Biochemist: The target is the ribonuclease VapC from Methanotrichaceae: MIVLDTSALIDLFRGGEEVKGVIGGDVTTTIINYYEIFVGIRRYRSKTEEKFFRRFFSDIRILDFNLTAAERSSEIMARLMDLGISINAFDILISGIAVASGGETLMTKDRDFLSIAKVTELNIKVY

The starting design is a 64-residue minibinder: QLIFTKKQRKAIERMLALIDQIESDPGNSGEPKRQLREFVAEVRNDPEILINPDALGVEEVLAQ

A model of the two together, with the target as the first chain:
Amino acid sequence: MIVLDTSALIDLFRGGEEVKGVIGGDVTTTIINYYEIFVGIRRYRSKTEEKFFRRFFSDIRILDFNLTAAERSSEIMARLMDLGISINAFDILISGIAVASGGETLMTKDRDFLSIAKVTELNIKVY
Amino acid sequence: QLIFTKKQRKAIERMLALIDQIESDPGNSGEPKRQLREFVAEVRNDPEILINPDALGVEEVLAQ
Repeated sequence: MIVLDTSALIDLFRGGEEVKGVIGGDVTTTIINYYEIFVGIRRYRSKTEEKFFRRFFSDIRILDFNLTAAERSSEIMARLMDLGISINAFDILISGIAVASGGETLMTKDRDFLSIAKVTELNIKVY
Repeated sequence: QLIFTKKQRKAIERMLALIDQIESDPGNSGEPKRQLREFVAEVRNDPEILINPDALGVEEVLAQ
């Protein structure tokens, strides 16, 4: 199962070479990434982009933030705090969801995930 | 910021309109399927429209 972070989702939509072929596989994203996309939709009010994303998200699995994800996310956050590392809270929640859901790989263009990779067994591909 | 340019949004609008025609009347979808197949090929070959049509599930739509 491949989990796409918001930056990788956008890259996928734009035909990015690293991710354009992953649609044929077991592709997922998280409810946090859905939220991030729809904040933009609400702010900029493009009906075309909204229709695009609603169609796309109807065809893939969206991973929920449940109790297990909260447990994994709190563990990741605590480890980062012990190391004195400050990371966007949403990136930590995304990672906790991916771990809790049995995600094999998280794909992202966000280099902040390199720090998260140090405190989790999740395979994080930063490209 | 918007994720797609104006040119890209026009291409998306056309693909979505064709998909809607196919899905709303599957028994009479031969012409919109032909048009969608042709336009998707155009999109894949146009460097100014860098859009992944597979994100819209076009292959599944054309196979129905």

How does it sit?

Structural biologist: The structures and binding effects here are computed predictions, not experimental findings. The binder's opening loop forms backbone hydrogen bonds with target Arg14, Tyr44 and Glu49, while its Ile3 and Phe4 lie against a hydrophobic patch of target Ile10, Phe13, Phe52 and Phe53. Its first helix runs past target Thr48, Lys51 and Arg55, and a later loop meets the target backbone at Leu12 and Phe13.

Biochemist: What happens with Glu13→His and Glu60→Arg in the binder?

Structural biologist: That mutant ranks higher and is carried forward. Glu60, in the third helix, sits near the similarly charged target Asp59. Arginine forms a salt bridge there, despite nearby target Arg55. This plausibly outweighs position 13 losing its hydrogen bond to target Thr48, though neither change is tested alone.

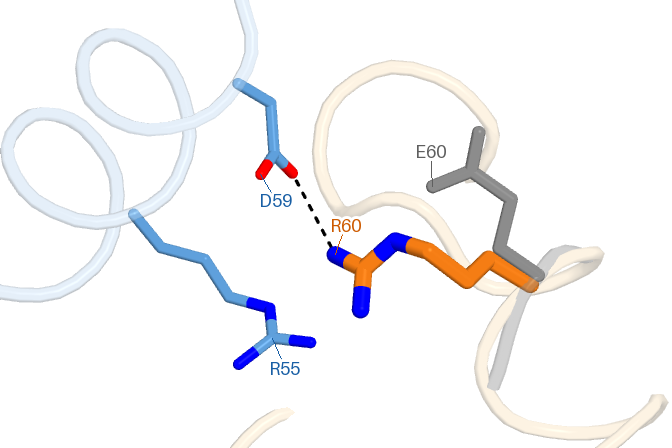
Glu60→Arg, with the old side chain gray, the new one orange, and target Arg55 and Asp59 blue. Here and below, any dashes link polar atoms that lie close in one sampled model; the text follows the consensus of the predictions, so the two can differ.

Biochemist: And Ala55→Ile, in the later loop?

Structural biologist: It is predicted to bind worse than the best design so far. Alanine touches target Phe13 and Phe56. Isoleucine also reaches Leu12, Ile23 and Phe52, but binder Asn52 loses its hydrogen bonds to the target backbone, suggesting that bulk displaces the loop.

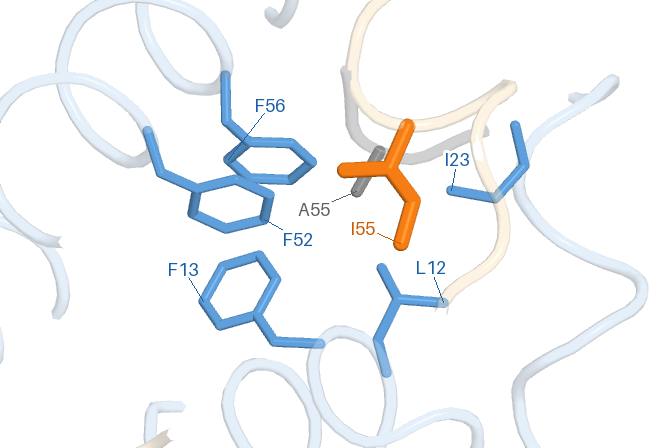
Ala55→Ile among target Leu12, Phe13, Ile23, Phe52 and Phe56.

Biochemist: What about Phe4→Pro with Arg60→Tyr?

Structural biologist: The calculation strongly disfavors it and cannot place the binder reliably. Phe4 normally nestles among target Phe13, Phe52 and Phe53, with a backbone hydrogen bond to Glu49. Proline has neither an aromatic ring nor an amide hydrogen, and tyrosine cannot replace Arg60's salt bridge.

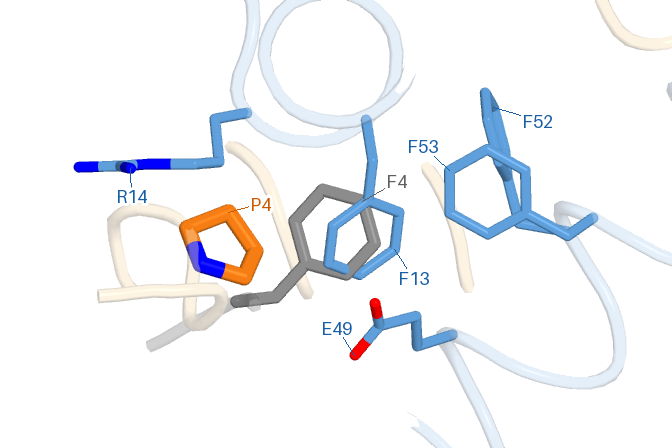
Phe4→Pro beside target Phe13, Glu49, Phe52 and Phe53.

Biochemist: Phe4→Asp with Leu16→Asn?

Structural biologist: This ranks far lower, with no dependable binding arrangement. Aspartate would put a charge in the hydrophobic patch, while asparagine replaces a first-helix leucine resting against target Lys51. Either could be costly.

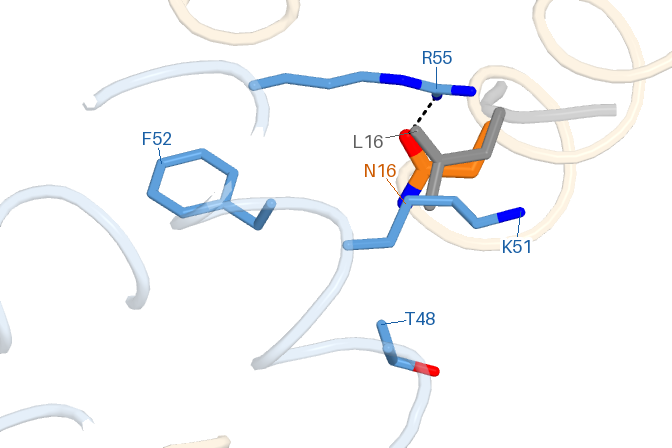
Leu16→Asn near target Thr48, Lys51, Phe52 and Arg55.

Biochemist: How do Arg9→Tyr and Leu56→Tyr fare?

Structural biologist: Together they are predicted to be very harmful. In the best design so far, binder Arg9 leans on target Glu49, and binder Leu56 on target Phe52. The rings may not fit, but the modelled complex is too uncertain to tell.

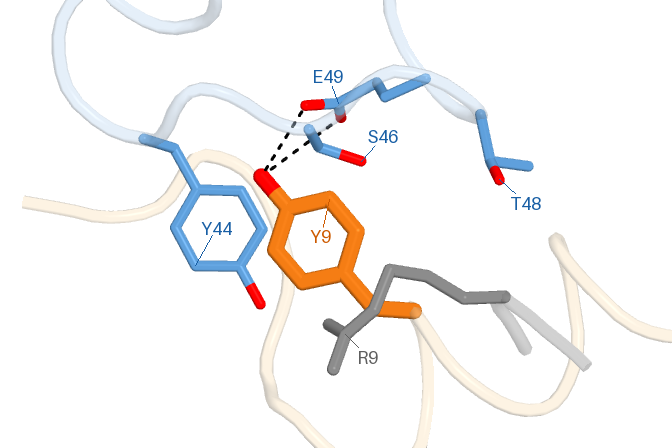
Arg9→Tyr near target Tyr44, Ser46, Thr48 and Glu49.

Biochemist: And Phe4→Ile with Arg60→Gln?

Structural biologist: It is far inferior by the score, again without a trustworthy placement. Isoleucine stays hydrophobic but offers the target's phenylalanines no flat ring. Glutamine also gives up the charge pairing with target Asp59, so the blame cannot be assigned.

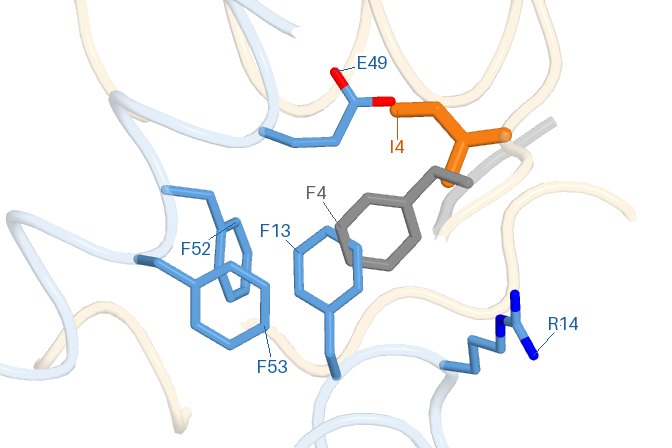
Phe4→Ile beside target Phe13, Glu49, Phe52 and Phe53.

Biochemist: What of Asp20→Tyr with Ala55→Tyr?

Structural biologist: The pair ranks lower. Position 20, in the first helix, loses a salt bridge to target Lys51. Tyr55 adds contact with target Leu12 and Phe52, but binder Asn52 loses its hydrogen bonds, just as with isoleucine. That suggests position 55 should stay small.

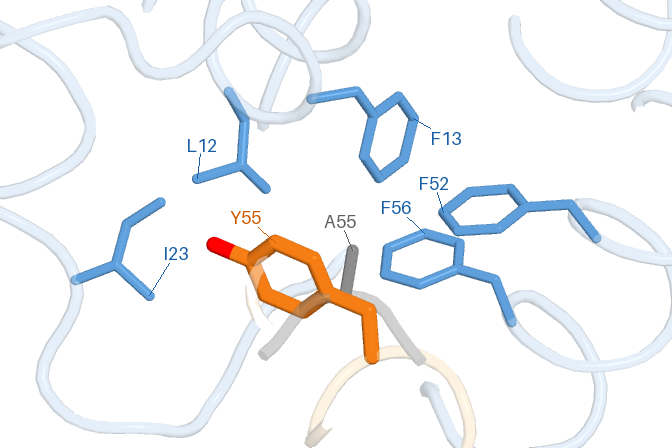
Ala55→Tyr among target Leu12, Phe13, Ile23, Phe52 and Phe56.

Biochemist: Gln8→Glu with Leu50→Gln?

Structural biologist: This mutant is favored by the calculation and becomes the best design so far. Gln8, in the first helix, has no stable partner, and the loop residue Leu50 only grazes the target. Their replacements converge on target Arg14, Glu8 through a salt bridge and Gln50 through a hydrogen bond. Both offer oxygens suited to arginine's positive, hydrogen-donating tip.

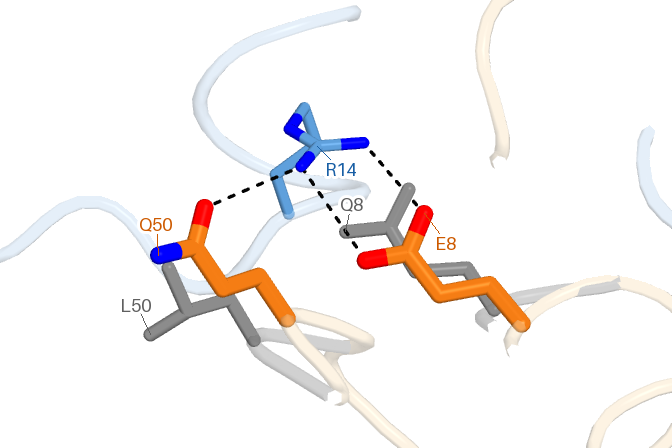
Leu50→Gln and Gln8→Glu around target Arg14.

Biochemist: How about Leu16→Tyr with Gln50→Tyr?

Structural biologist: It is predicted to bind much worse. Tyr16 extends beyond target Lys51 to Phe52 and Arg55, while binder Ile12 loses contact with that phenylalanine and binder Glu23 its salt bridge to that arginine. Tyr50 rests against target Arg14 without glutamine's hydrogen bond. The new packing seems a poor exchange.

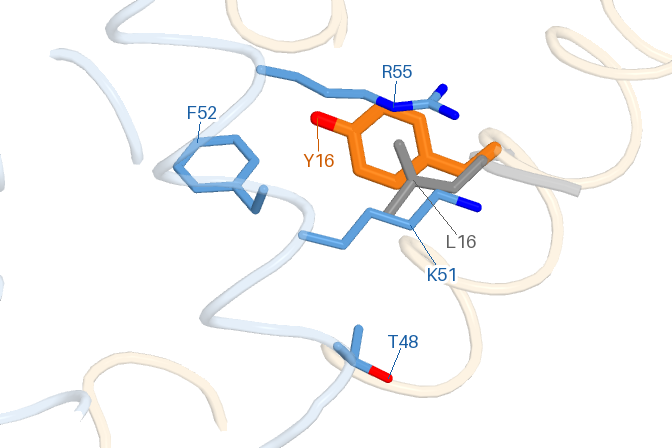
Leu16→Tyr near target Thr48, Lys51, Phe52 and Arg55.

Biochemist: What does His13→Asp do?

Structural biologist: It ranks far higher and is kept. Histidine scarcely reaches target Thr48, whereas aspartate sits against it and forms a hydrogen bond. A short carboxylate appears well matched to that hydroxyl, restoring the kind of contact the starting glutamate makes. The gain comes even though binder Asp20 loses its salt bridge to target Lys51.

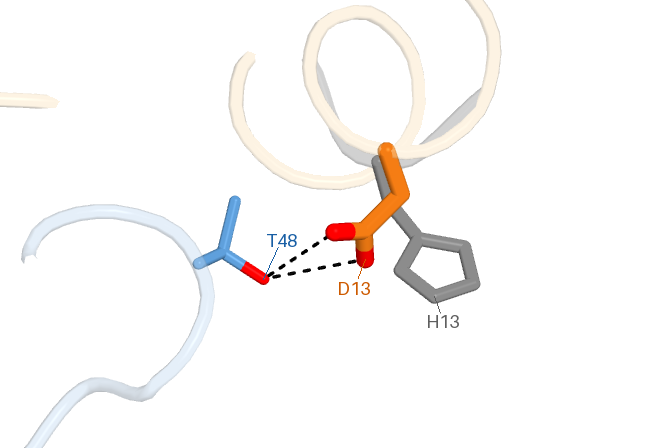
His13→Asp beside target Thr48.

Biochemist: And Ile3→Tyr with Ile51→Glu?

Structural biologist: They are strongly disfavored by the calculation. Tyr3 keeps the backbone hydrogen bonds and reaches target Ile37, Gly40 and Ile41, though it stops packing against Arg14. Loop position 51 only brushes the target with either side chain. These contacts do not readily explain so large a drop.

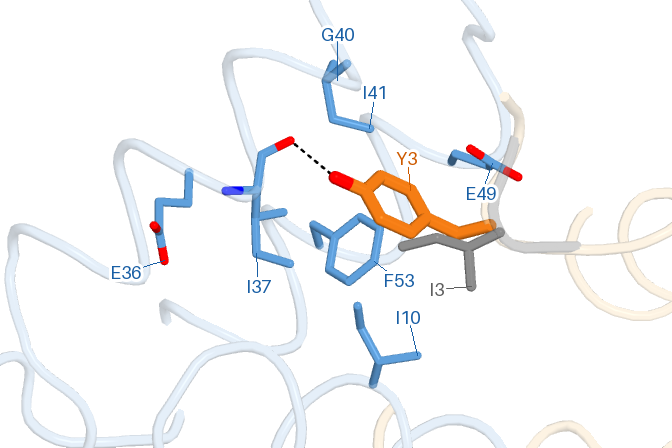
Ile3→Tyr among target Ile10, Ile37, Gly40, Ile41, Glu49 and Phe53.

Biochemist: Ile19→Trp, in the first helix?

Structural biologist: That change is predicted to be very harmful. Isoleucine hardly meets target Arg55, while tryptophan lies against it. Binder Asp20 gains a salt bridge to that arginine, but binder Leu56 loses its backbone hydrogen bond to it, and Ala55 leaves target Phe52. The large ring may unsettle the later loop.

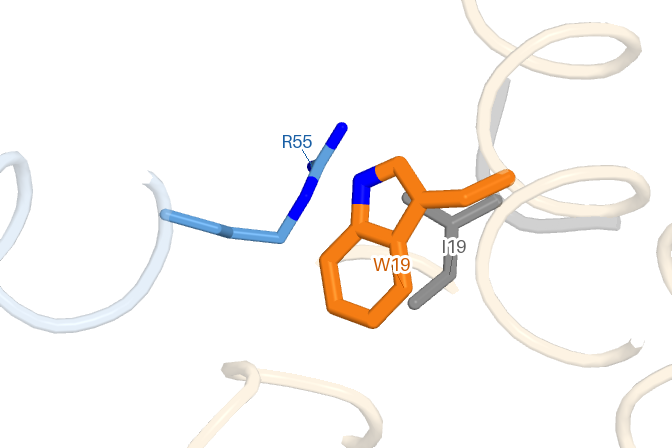
Ile19→Trp beside target Arg55.

Biochemist: What about Leu2→Arg, in the opening loop?

Structural biologist: It is inferior by the score. Leucine touches target Tyr44 and Glu49. Arginine keeps only Tyr44, forming no salt bridge with Glu49, and binder Ile3 stops packing against target Arg14. Leucine's shape seems more useful here than a charge.

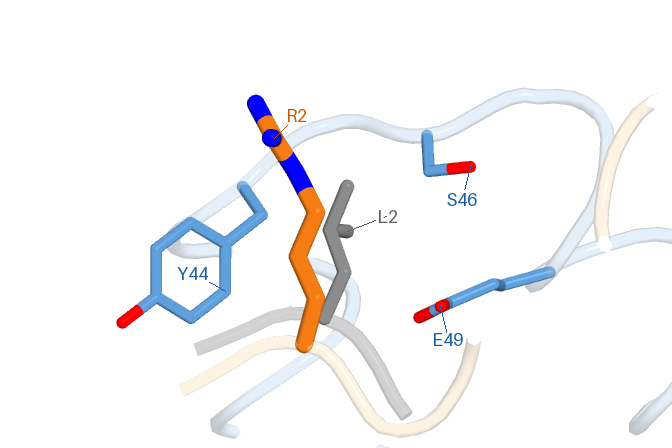
Leu2→Arg near target Tyr44, Ser46 and Glu49.

Biochemist: And Leu2→Arg together with Leu56→Gln?

Structural biologist: This also ranks below the best design so far. Gln56 retains leucine's contacts and adds a hydrogen bond to the backbone of target Phe52, though binder Ala55 loses touch with that residue. Arg2 again misses target Glu49 and is disfavored alone, so glutamine's own effect is unclear.

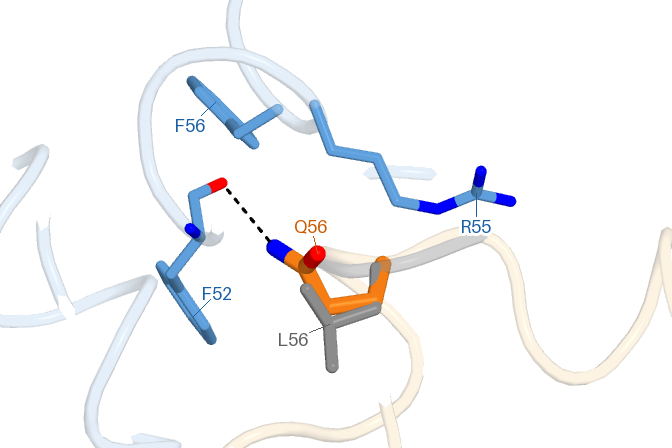
Leu56→Gln beside target Phe52, Arg55 and Phe56.

Biochemist: How does Gln50→Met with Asp54→Ser compare?

Structural biologist: The pair is predicted to be harmless, but brings no gain and is not kept. Methionine drops the hydrogen bond to target Arg14, while serine touches target Ile23 as aspartate does. That hydrogen bond may be dispensable, at least with binder Glu8 present.

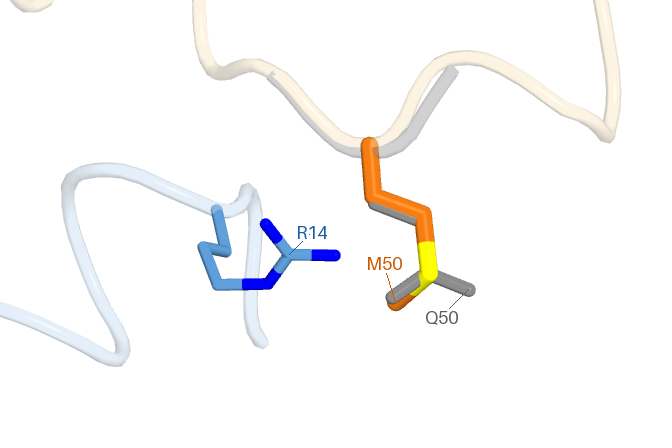
Gln50→Met beside target Arg14.

Biochemist: Leu2→Pro with Arg9→Leu?

Structural biologist: The calculation disfavors it. Leu9 preserves arginine's contact with target Thr48, but Pro2 loses target Glu49 and only skims Tyr44. Binder Ile3 shifts its packing from target Ile10 and Arg14 to Phe13, and binder Gln50 loses its hydrogen bond. Proline may be reshaping the opening loop.

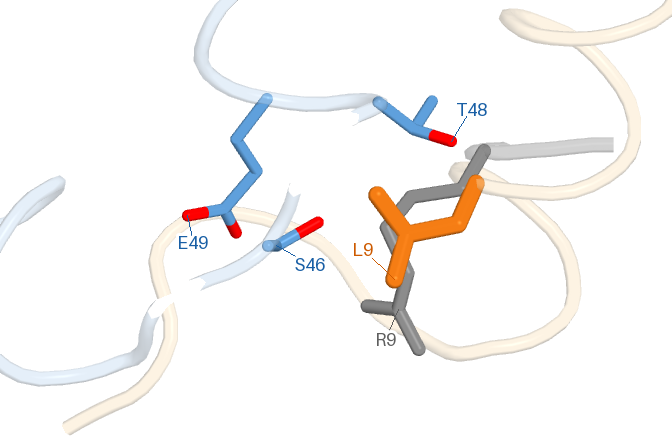
Arg9→Leu near target Ser46, Thr48 and Glu49.

Biochemist: What happens with Glu8→Tyr?

Structural biologist: Predicted binding is much worse. Tyrosine finds no lasting partner, and target Arg14 loses the salt bridge, the hydrogen bond from binder Gln50 and its packing with binder Ile3.

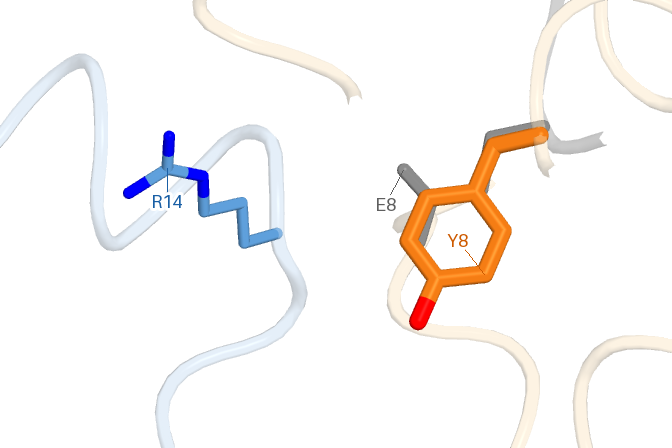
Glu8→Tyr beside target Arg14.

Biochemist: And Glu8→Asn?

Structural biologist: It ranks about level, so Glu8 stays. The salt bridge and Gln50's hydrogen bond to target Arg14 vanish here too, so their loss alone cannot explain the tyrosine result. Asparagine preserves binder Ile3's packing against that arginine, which points to tyrosine's bulk as a possible cause.

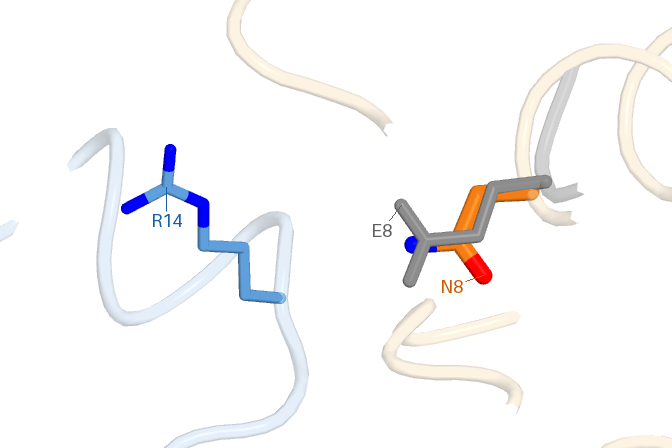
Glu8→Asn beside target Arg14.

Biochemist: Which design is best overall?

Structural biologist: The one combining Gln8→Glu, Glu13→Asp by way of histidine, Leu50→Gln and Glu60→Arg. It ranks far higher than the start, and its interface is confidently predicted.

Its sequence is: QLIFTKKERKAIDRMLALIDQIESDPGNSGEPKRQLREFVAEVRNDPEIQINPDALGVERVLAQ

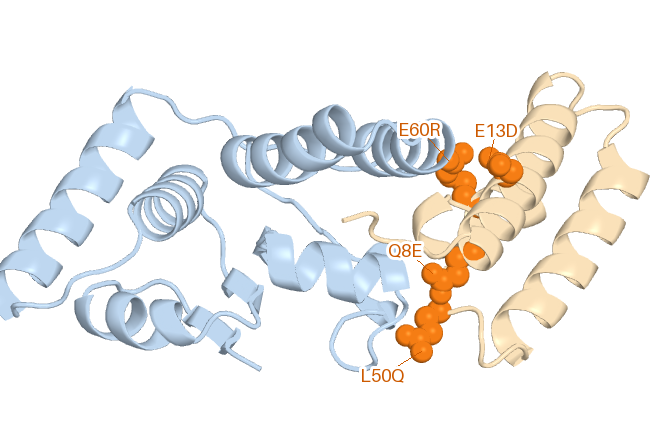
The final complex, with the target pale blue, the binder pale orange and side chains differing from the start as orange spheres.

Biochemist: So what does this target want from a binder?

Structural biologist: The predictions favor a hydrophobic opening loop of Leu2, Ile3 and Phe4, with its backbone hydrogen bonds intact. Every mutant lacking Phe4 ranks far lower, although each carries a second change. In the later loop, they favor a small residue at 55, with Asn52 bonded to the target backbone and Leu56 against target Phe52.

Around that core, they favor aspartate at 13 for target Thr48, the clearest single gain, and probably a positive residue at 60 for target Asp59. Modestly sized polar residues at 8 and 50 suit target Arg14, though neither bond appears essential.

They discourage arginine or proline at 2, and large aromatic replacements at 8 and 19 or, judging from paired changes, at 3, 9, 16, 50, 55 and 56. Such rings often add contacts in the models while displacing existing ones.